Editing a Nanobody Against an Acyl Carrier Protein

The target is the acyl carrier protein from Streptomyces sp. ET3-23, and its sequence is: MTGKHQVAQTIHEILTGPLDIAPECIRPETRLPDLGLDSLAYVELAVLISSAFGVEIDDEELRDVSVEQLTELVEQRRATA
The starting binder is a nanobody, numbered here straight along its chain: QVQLQQSGGGLVQAGGSLRLSCAASGRTSDIKYVGWFRQAPGKEREFVGGIYLTVNITTYADSVRGRFTISRDDAKATVYLQMNSLKPEDTAVYYCATRARGGSGPLRFNPDIWGQGTQVTVSS

Computed backbone of the complex, before any changes:
């Protein structure tokens, strides 16, 4: 529970800070494609998430997920690392 | 209303080290990212590395990974680029840059405030 909240919080901080996404555009069900990211932004997001959590995620894995699915993906990857 | 003042460049032999400084003044609370870029004569400016201050993550270009390290001193509003194992191909004018406000898009790709530049020359 606490770990999931921390992952979601960090993802939110990455989206709103480094990637400059308006916070009001982001909900758990929001799909990443709906945030207007270009190809460079997806690559940078993958780098930032991988660095923040010590996991391996590439940009292709990000193109069809919602924010909450991304949170779950990160948690899954951290648990098997 | 943010200014970046650079220092620390110079001439060094291959294999040597230099530390560059990027000191911010003005509304420094607006700084969320500092990037380092370099430009050799006749070439386009290229990314060297950067630090996302709000999430405390550093990233580096492949050509410098393992040799260059970015650090911060929040009390001095200064970001450093420690350059070790320098090679002649590292010769360039080095710039620090940030996005303080007014712009949009990912911070790494959209800086709007630049330092004045610092020459680094690495002799063989």
């Amino acid at each position: 529970m606490t770990g999931k909240h921390q992952v979601a919080q960090t993802i939110h901080e990455i989206l709103t800070g480094p990637l400059d996404i308006a916070p009001e555009c982001i909900r758990p069900e929001t799909r990443l494609p709906d945030l207007g990211l270009d190809s460079l932004a997806y690559v940078e997001l993958a780098v930032l998430i991988s660095s923040a959590f010590g996991v391996e995620i590439d940009d292709e894995e990000l193109r069809d997920v919602s924010v909450e699915q991304l949170t779950e993906l990160v948690e899954q990857r951290r648990a098997t690392a | 209303q943010v200014q970046l003042q650079q220092s620390g460049g110079g001439l060094v032999q291959a294999g040597g080290s230099l530390r560059l400084s990027c000191a911010a003044s003005g509304r420094t609370s607006d700084i969320k990212y500092v990037g380092w870029f370099r430009q050799a004569p006749g070439k386009e400016r290229e990314f060297v590395g950067g630090i996302y201050l709000t999430v405390n993550i550093t990233t580096y270009a492949d050509s410098v990974r393992g040799r260059f390290t970015i650090s911060r001193d929040d009390a001095k509003a200064t970001v450093y680029l420690q350059m070790n194992s320098l090679k002649p191909e590292d010769t360039a004018v080095y710039y620090c840059a940030t996005r303080a406000r007014g712009g949009s898009g990912p911070l790494r790709f959209n800086p709007d405030i630049w330092g004045q530049g610092t020459q680094v020359t690495v002799s063989s």
Every structure and every binding effect described below was computed, not measured.

The first mutant carries two edits in CDR3, R99W and G105N. In the starting design, the binder's Arg99 forms a salt bridge with the target's Asp20, and the backbone of Gly105 hydrogen-bonds to the same Asp20. The edits put a large aromatic ring at 99 and a polar amide at 105. Together they are predicted to weaken binding by a large margin, so the starting design remains the current lead. Trp99 finds no lasting contact, Asn105 hydrogen-bonds to the target's Glu44, and the whole binder shifts on the target. Trp carries no charge to pair with Asp20, which may be part of the cause, but the two edits cannot be separated.

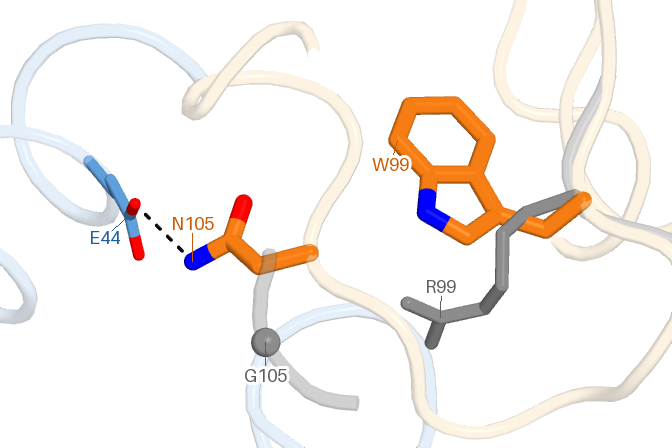
R99W and G105N, with the old side chains in gray, the new ones in orange and the target's Glu44 in blue. These views use one predicted model apiece and draw its polar contacts as dashes; only those that persist from model to model count as bonds in the text.

The next mutant pairs Y52G in CDR2 with L107F in CDR3. Tyr52 packs against the target's Pro18 and Leu48 and hydrogen-bonds to Glu44. Leu107 rests on Gly17 and Pro18, and its backbone bonds to that of Pro18. Predicted binding is greatly reduced, and the current lead is kept. The model cannot place this mutant reliably, so no new contacts can be read. Gly has no side chain to replace what Tyr offers, a likely contributor, though the larger ring at 107 may also matter.

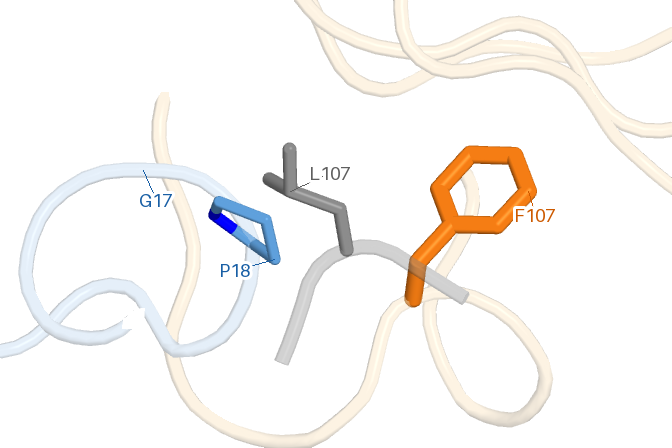
L107F laid onto the earlier design's pose, beside the target's Gly17 and Pro18.

T54E changes a CDR2 residue that only grazes the target's Pro18. Glu is longer than Thr and negatively charged. The predicted effect is negative, and the current lead does not change. Glu54 holds no steady contact with the target. A charged side chain has little to gain from a nonpolar neighbor such as Pro18, which may explain the loss.

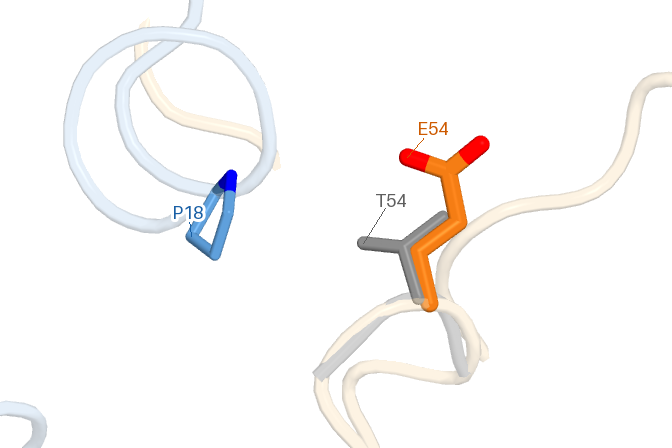
T54E near the target's Pro18.

N56D, also in CDR2, replaces a neutral amide with an acid of nearly the same size. Asn56 has no steady contact with the target. This edit is predicted to strengthen binding, and the mutant becomes the current lead. Asp56 makes no steady contact either, so the contacts do not explain the gain.

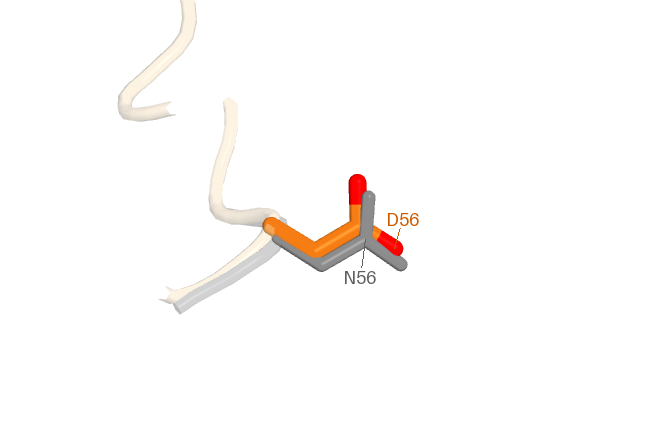
N56D, with no target residue close enough to be drawn.

Building on Asp56, the next mutant combines V55I in CDR2 with F109G in CDR3. Val55 packs on the target's Glu13, while Phe109 lies against Leu40 and Glu44. One edit enlarges a nonpolar side chain slightly; the other removes an aromatic one entirely. Predicted binding falls sharply, and the current lead stands. No dependable pose emerges. Losing the Phe109 ring is a plausible cause, but this mutant does not isolate it from V55I.

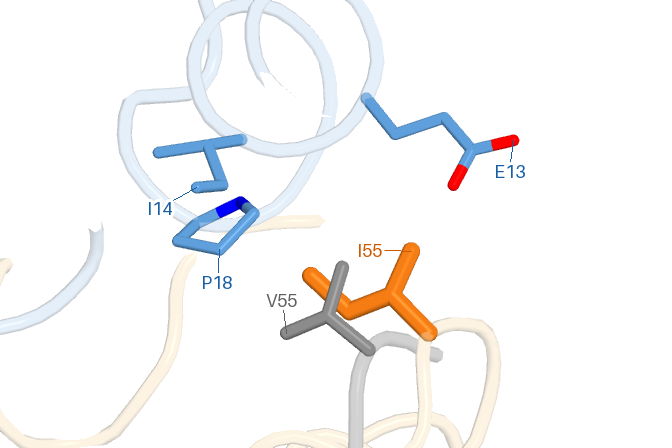
V55I near the target's Glu13, Ile14 and Pro18.

T54S returns to position 54, where Thr lightly touches Pro18. Ser keeps the hydroxyl but drops a methyl group. Predicted binding is reduced, and the current lead is retained. Ser54 makes only slight contact with the target's Gly17 and Pro18. These contacts look no poorer than before, so they leave the result unexplained.

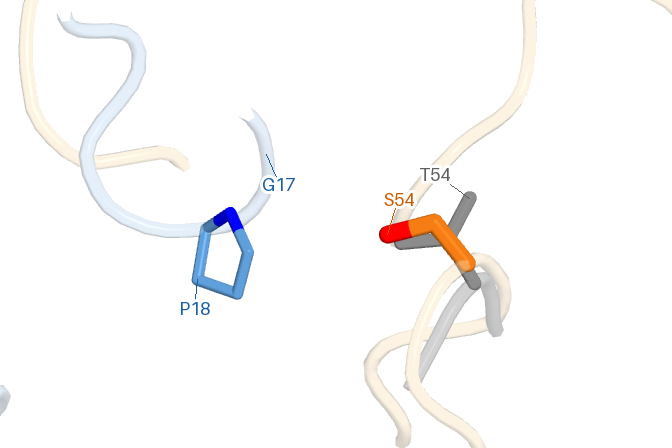
T54S near the target's Gly17 and Pro18.

R108Y is an edit in CDR3. Arg108 forms a salt bridge with the target's Glu44, and Tyr exchanges that positive charge for an aromatic ring. The edit is predicted to weaken binding severely, leaving the current lead in place. Tyr108 still packs on Glu44, and the backbone of Leu107 now hydrogen-bonds to it, while Pro106 moves from Leu19 to Leu40. The contacts of Arg99 and Gly105 with Asp20 disappear. The bulk of the ring may suit this spot poorly.

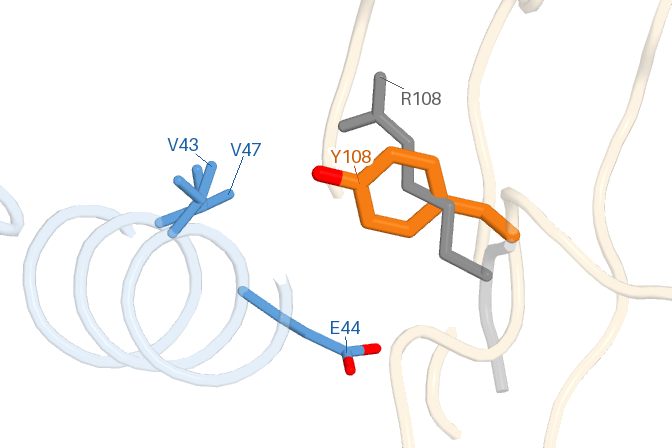
R108Y near the target's Val43, Glu44 and Val47, with the old binder laid onto the new pose.

I57E places an acid where CDR2 has a nonpolar side chain. Ile57 packs on the target's Leu48 and Ala52. The predicted effect is strongly negative, and the current lead survives. The mutant has no pose that can be trusted. A negative charge facing nonpolar residues is a probable reason.

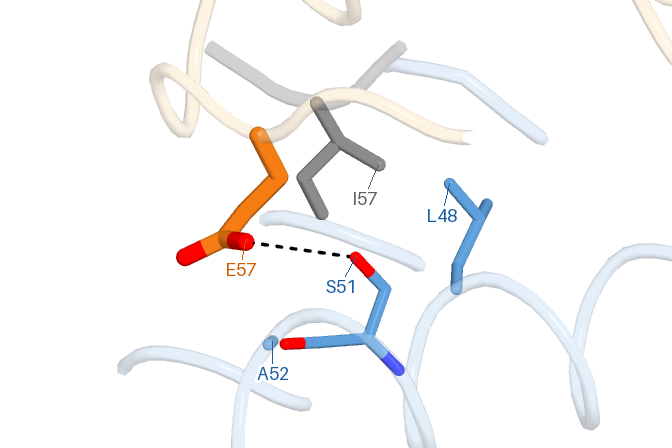
I57E near the target's Leu48, Ser51 and Ala52.

F109Y adds a single hydroxyl to the ring that packs on the target's Leu40 and Glu44. Predicted binding is again much reduced, so the current lead is unchanged. Tyr109 keeps Leu40 but loses Glu44. Elsewhere, the Gly105 bond to Asp20 and the Leu107 packing on Gly17 vanish. The added polar group may sit badly in a largely nonpolar contact.

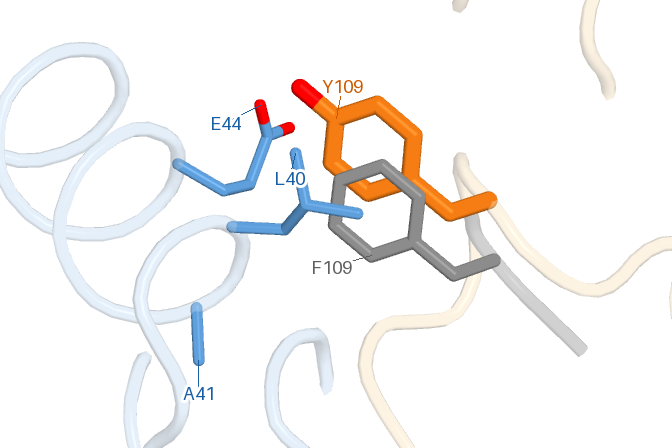
F109Y near the target's Leu40, Ala41 and Glu44.

R108M revisits position 108, replacing the Arg that is paired with Glu44 by an uncharged, flexible, mostly nonpolar side chain. This time the edit is predicted to strengthen binding, and the mutant becomes the current lead. Met108 packs on Glu44, and its backbone hydrogen-bonds to the same residue, as does that of Leu107. Pro106 leaves Leu19 for Leu40 and Glu44. The contacts of Arg99 and Gly105 with Asp20 are lost here, just as they are with Tyr108, so that loss alone does not decide the outcome. Met is slimmer than Tyr and may fit more easily.

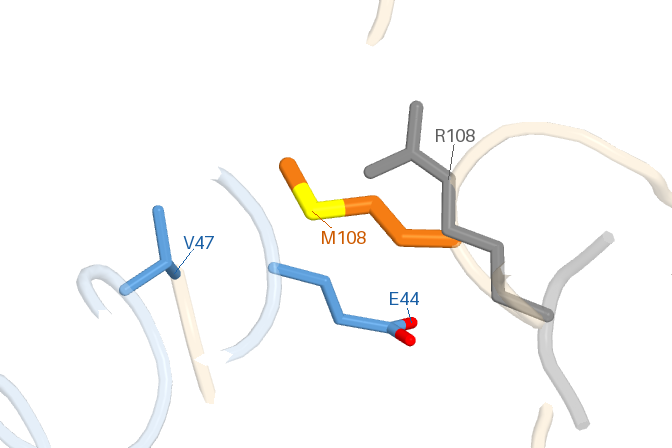
R108M near the target's Glu44 and Val47.

The next mutant carries T54S together with A100S in CDR3. Thr54 just brushes Pro18, and Ala100 has no steady contact with the target. Both edits leave small side chains, and Ser100 adds a hydroxyl. Predicted binding is improved, and this mutant takes over as the current lead. Ser54 again lightly meets Gly17 and Pro18, and Ser100 touches nothing steadily, while Met108 gains packing on Val47 and Phe109 packs on Glu44. T54S alone is predicted to be harmful when Arg occupies position 108. A100S may therefore supply the gain, or Ser54 may behave differently beside Met108; the pair does not say which.

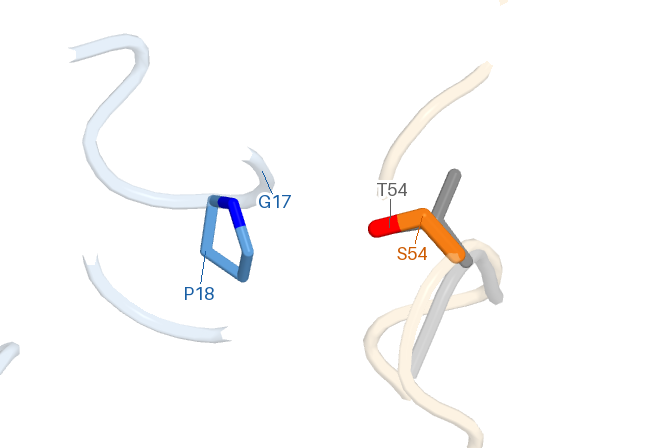
T54S near the target's Gly17 and Pro18.

M108R puts Arg back at a position where Met now packs on Glu44 and Val47 and bonds to Glu44 through its backbone. The edit is predicted to weaken binding heavily, and the current lead holds. The salt bridge with Glu44 returns, as does the one between Arg99 and Asp20. Lost are the packing of Pro106 on Leu40 and of Phe109 on Val43, along with the Leu107 backbone bond to Glu44. Regained charge pairs apparently do not make up for the nonpolar contact given up.

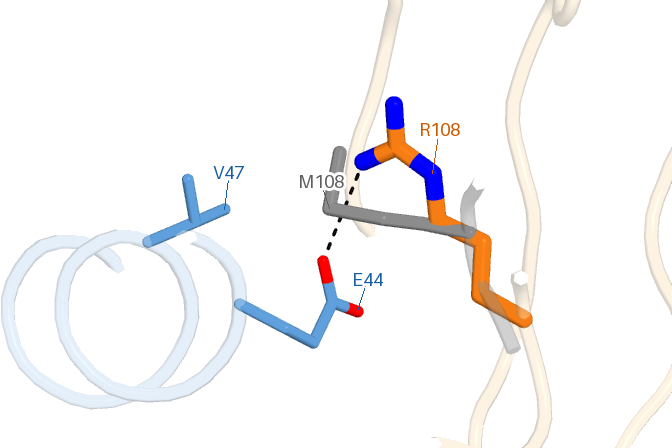
M108R near the target's Glu44 and Val47.

Y52N and F109M come together in the next mutant. Tyr52 packs on Pro18, Glu44 and Leu48 and hydrogen-bonds to Glu44; Phe109 packs on Leu40, Val43 and Glu44. Both edits remove an aromatic ring. Predicted binding drops steeply, and the current lead carries on. The modelled complex is too uncertain to yield contacts. Loss of aromatic surface is a reasonable suspicion, with no way to divide the blame.

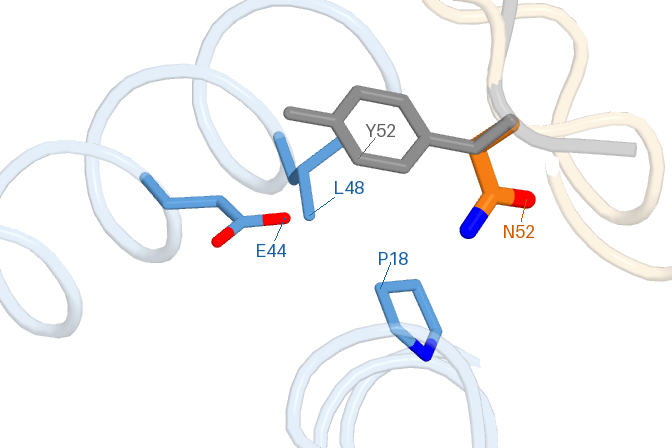
Y52N near the target's Pro18, Glu44 and Leu48.

Y52F strips only the hydroxyl from Tyr52, keeping the ring that lies on Pro18, Glu44 and Leu48. Predicted binding is essentially unchanged, and the current lead stays as it is. Phe52 keeps all three packing contacts but loses the hydrogen bond to Glu44, while Ile57 adds contact with Ser51. The ring seems to matter more here than the hydroxyl.

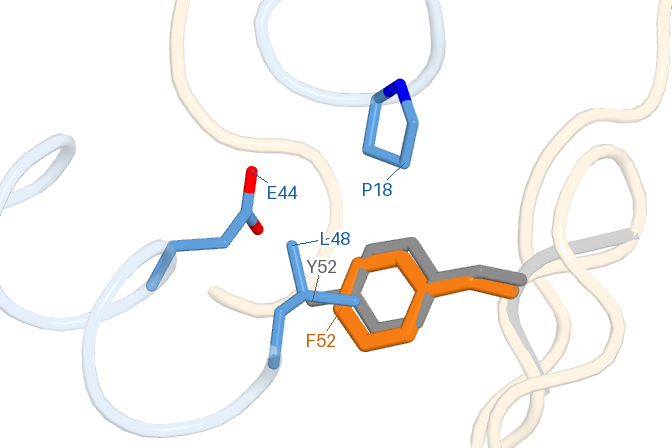
Y52F near the target's Pro18, Glu44 and Leu48.

Y52D and I57H alter two CDR2 residues at once. Tyr52 makes the contacts just described, and Ile57 packs on the target's Ile14, Leu48 and Ala52. An acid replaces the first and a polar ring the second. The mutant is predicted to bind far less well, and the current lead remains. Its pose is unreliable. Polar groups in place of nonpolar surface probably hurt, but the share of each edit is unknown.

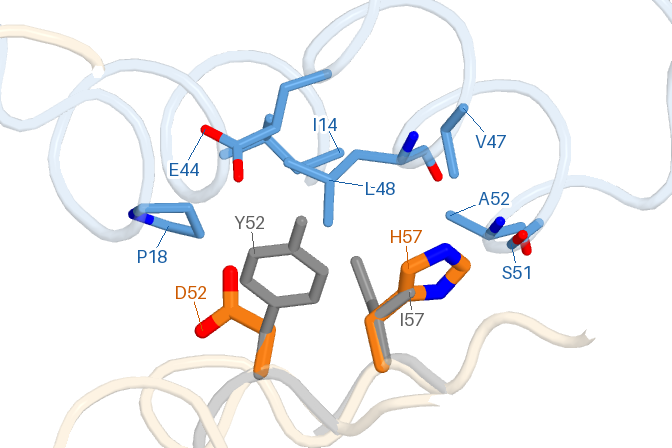
Y52D and I57H laid onto the earlier design's pose, near target residues including Pro18, Glu44, Leu48 and Ala52.

S54G and L107I form the next mutant. Ser54 lightly touches Gly17 and Pro18. Leu107 packs on Pro18 and hydrogen-bonds to Glu44 through its backbone. Gly removes a small side chain, and Ile rearranges a nonpolar one of equal size. The predicted effect is strongly negative, so the current lead is not replaced. Gly54 has no steady contact, and Ile107 keeps its backbone bond but no longer packs on Pro18. The changed shape at 107 may contribute, though the edits are not separated.

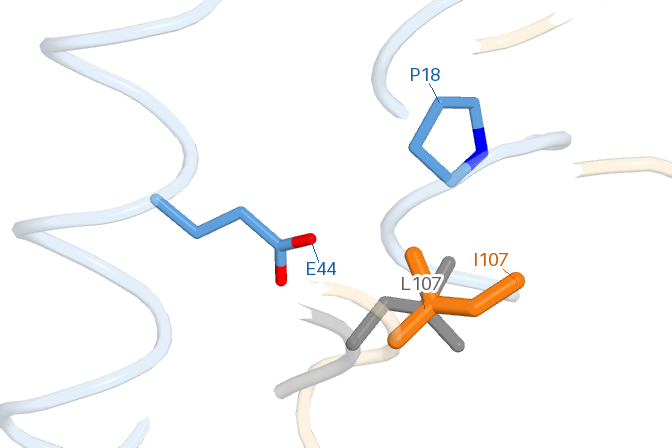
L107I near the target's Pro18 and Glu44.

The overall best is thus the mutant carrying T54S, N56D, A100S and R108M, predicted to bind far better than the starting design: QVQLQQSGGGLVQAGGSLRLSCAASGRTSDIKYVGWFRQAPGKEREFVGGIYLSVDITTYADSVRGRFTISRDDAKATVYLQMNSLKPEDTAVYYCATRSRGGSGPLMFNPDIWGQGTQVTVSS

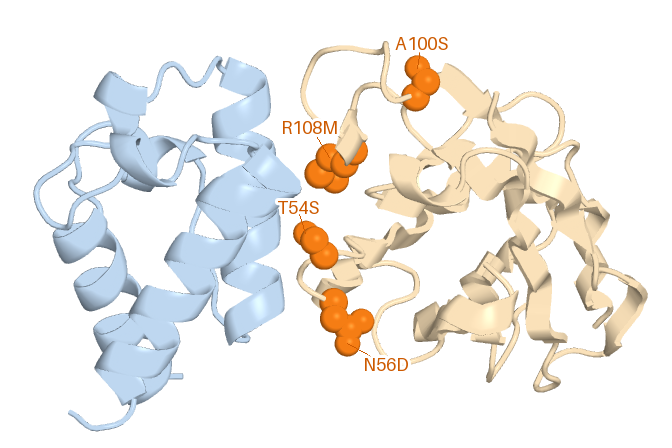
The whole final complex, with the target in pale blue, the binder in pale orange and the side chains that differ from the start as orange spheres.

For this target, the predictions favor a binder that presents a mostly nonpolar surface to Pro18, Leu40, Val43, Val47 and Leu48, with Glu44 among them. Position 52 wants an aromatic ring; Tyr and Phe serve about equally, while Gly, Asn and Asp appear only in failing pairs. Position 57 favors a nonpolar side chain such as Ile and should not carry Glu; His is doubtful, having been tried only alongside Y52D. Position 109 favors Phe, since even Tyr is costly, and the evidence against Gly and Met comes from paired edits. Position 108 favors Met over both Arg and Tyr, so a salt bridge to Glu44 is not worth pursuing for its own sake. Leu is the safest choice at 107, though Phe and Ile were never tested alone. At 54, Glu is best avoided, and Ser looks useful only in company with the later edits. Asp at 56 helps for reasons the contacts do not reveal, and the value of Ser at 100 remains tied to its partner.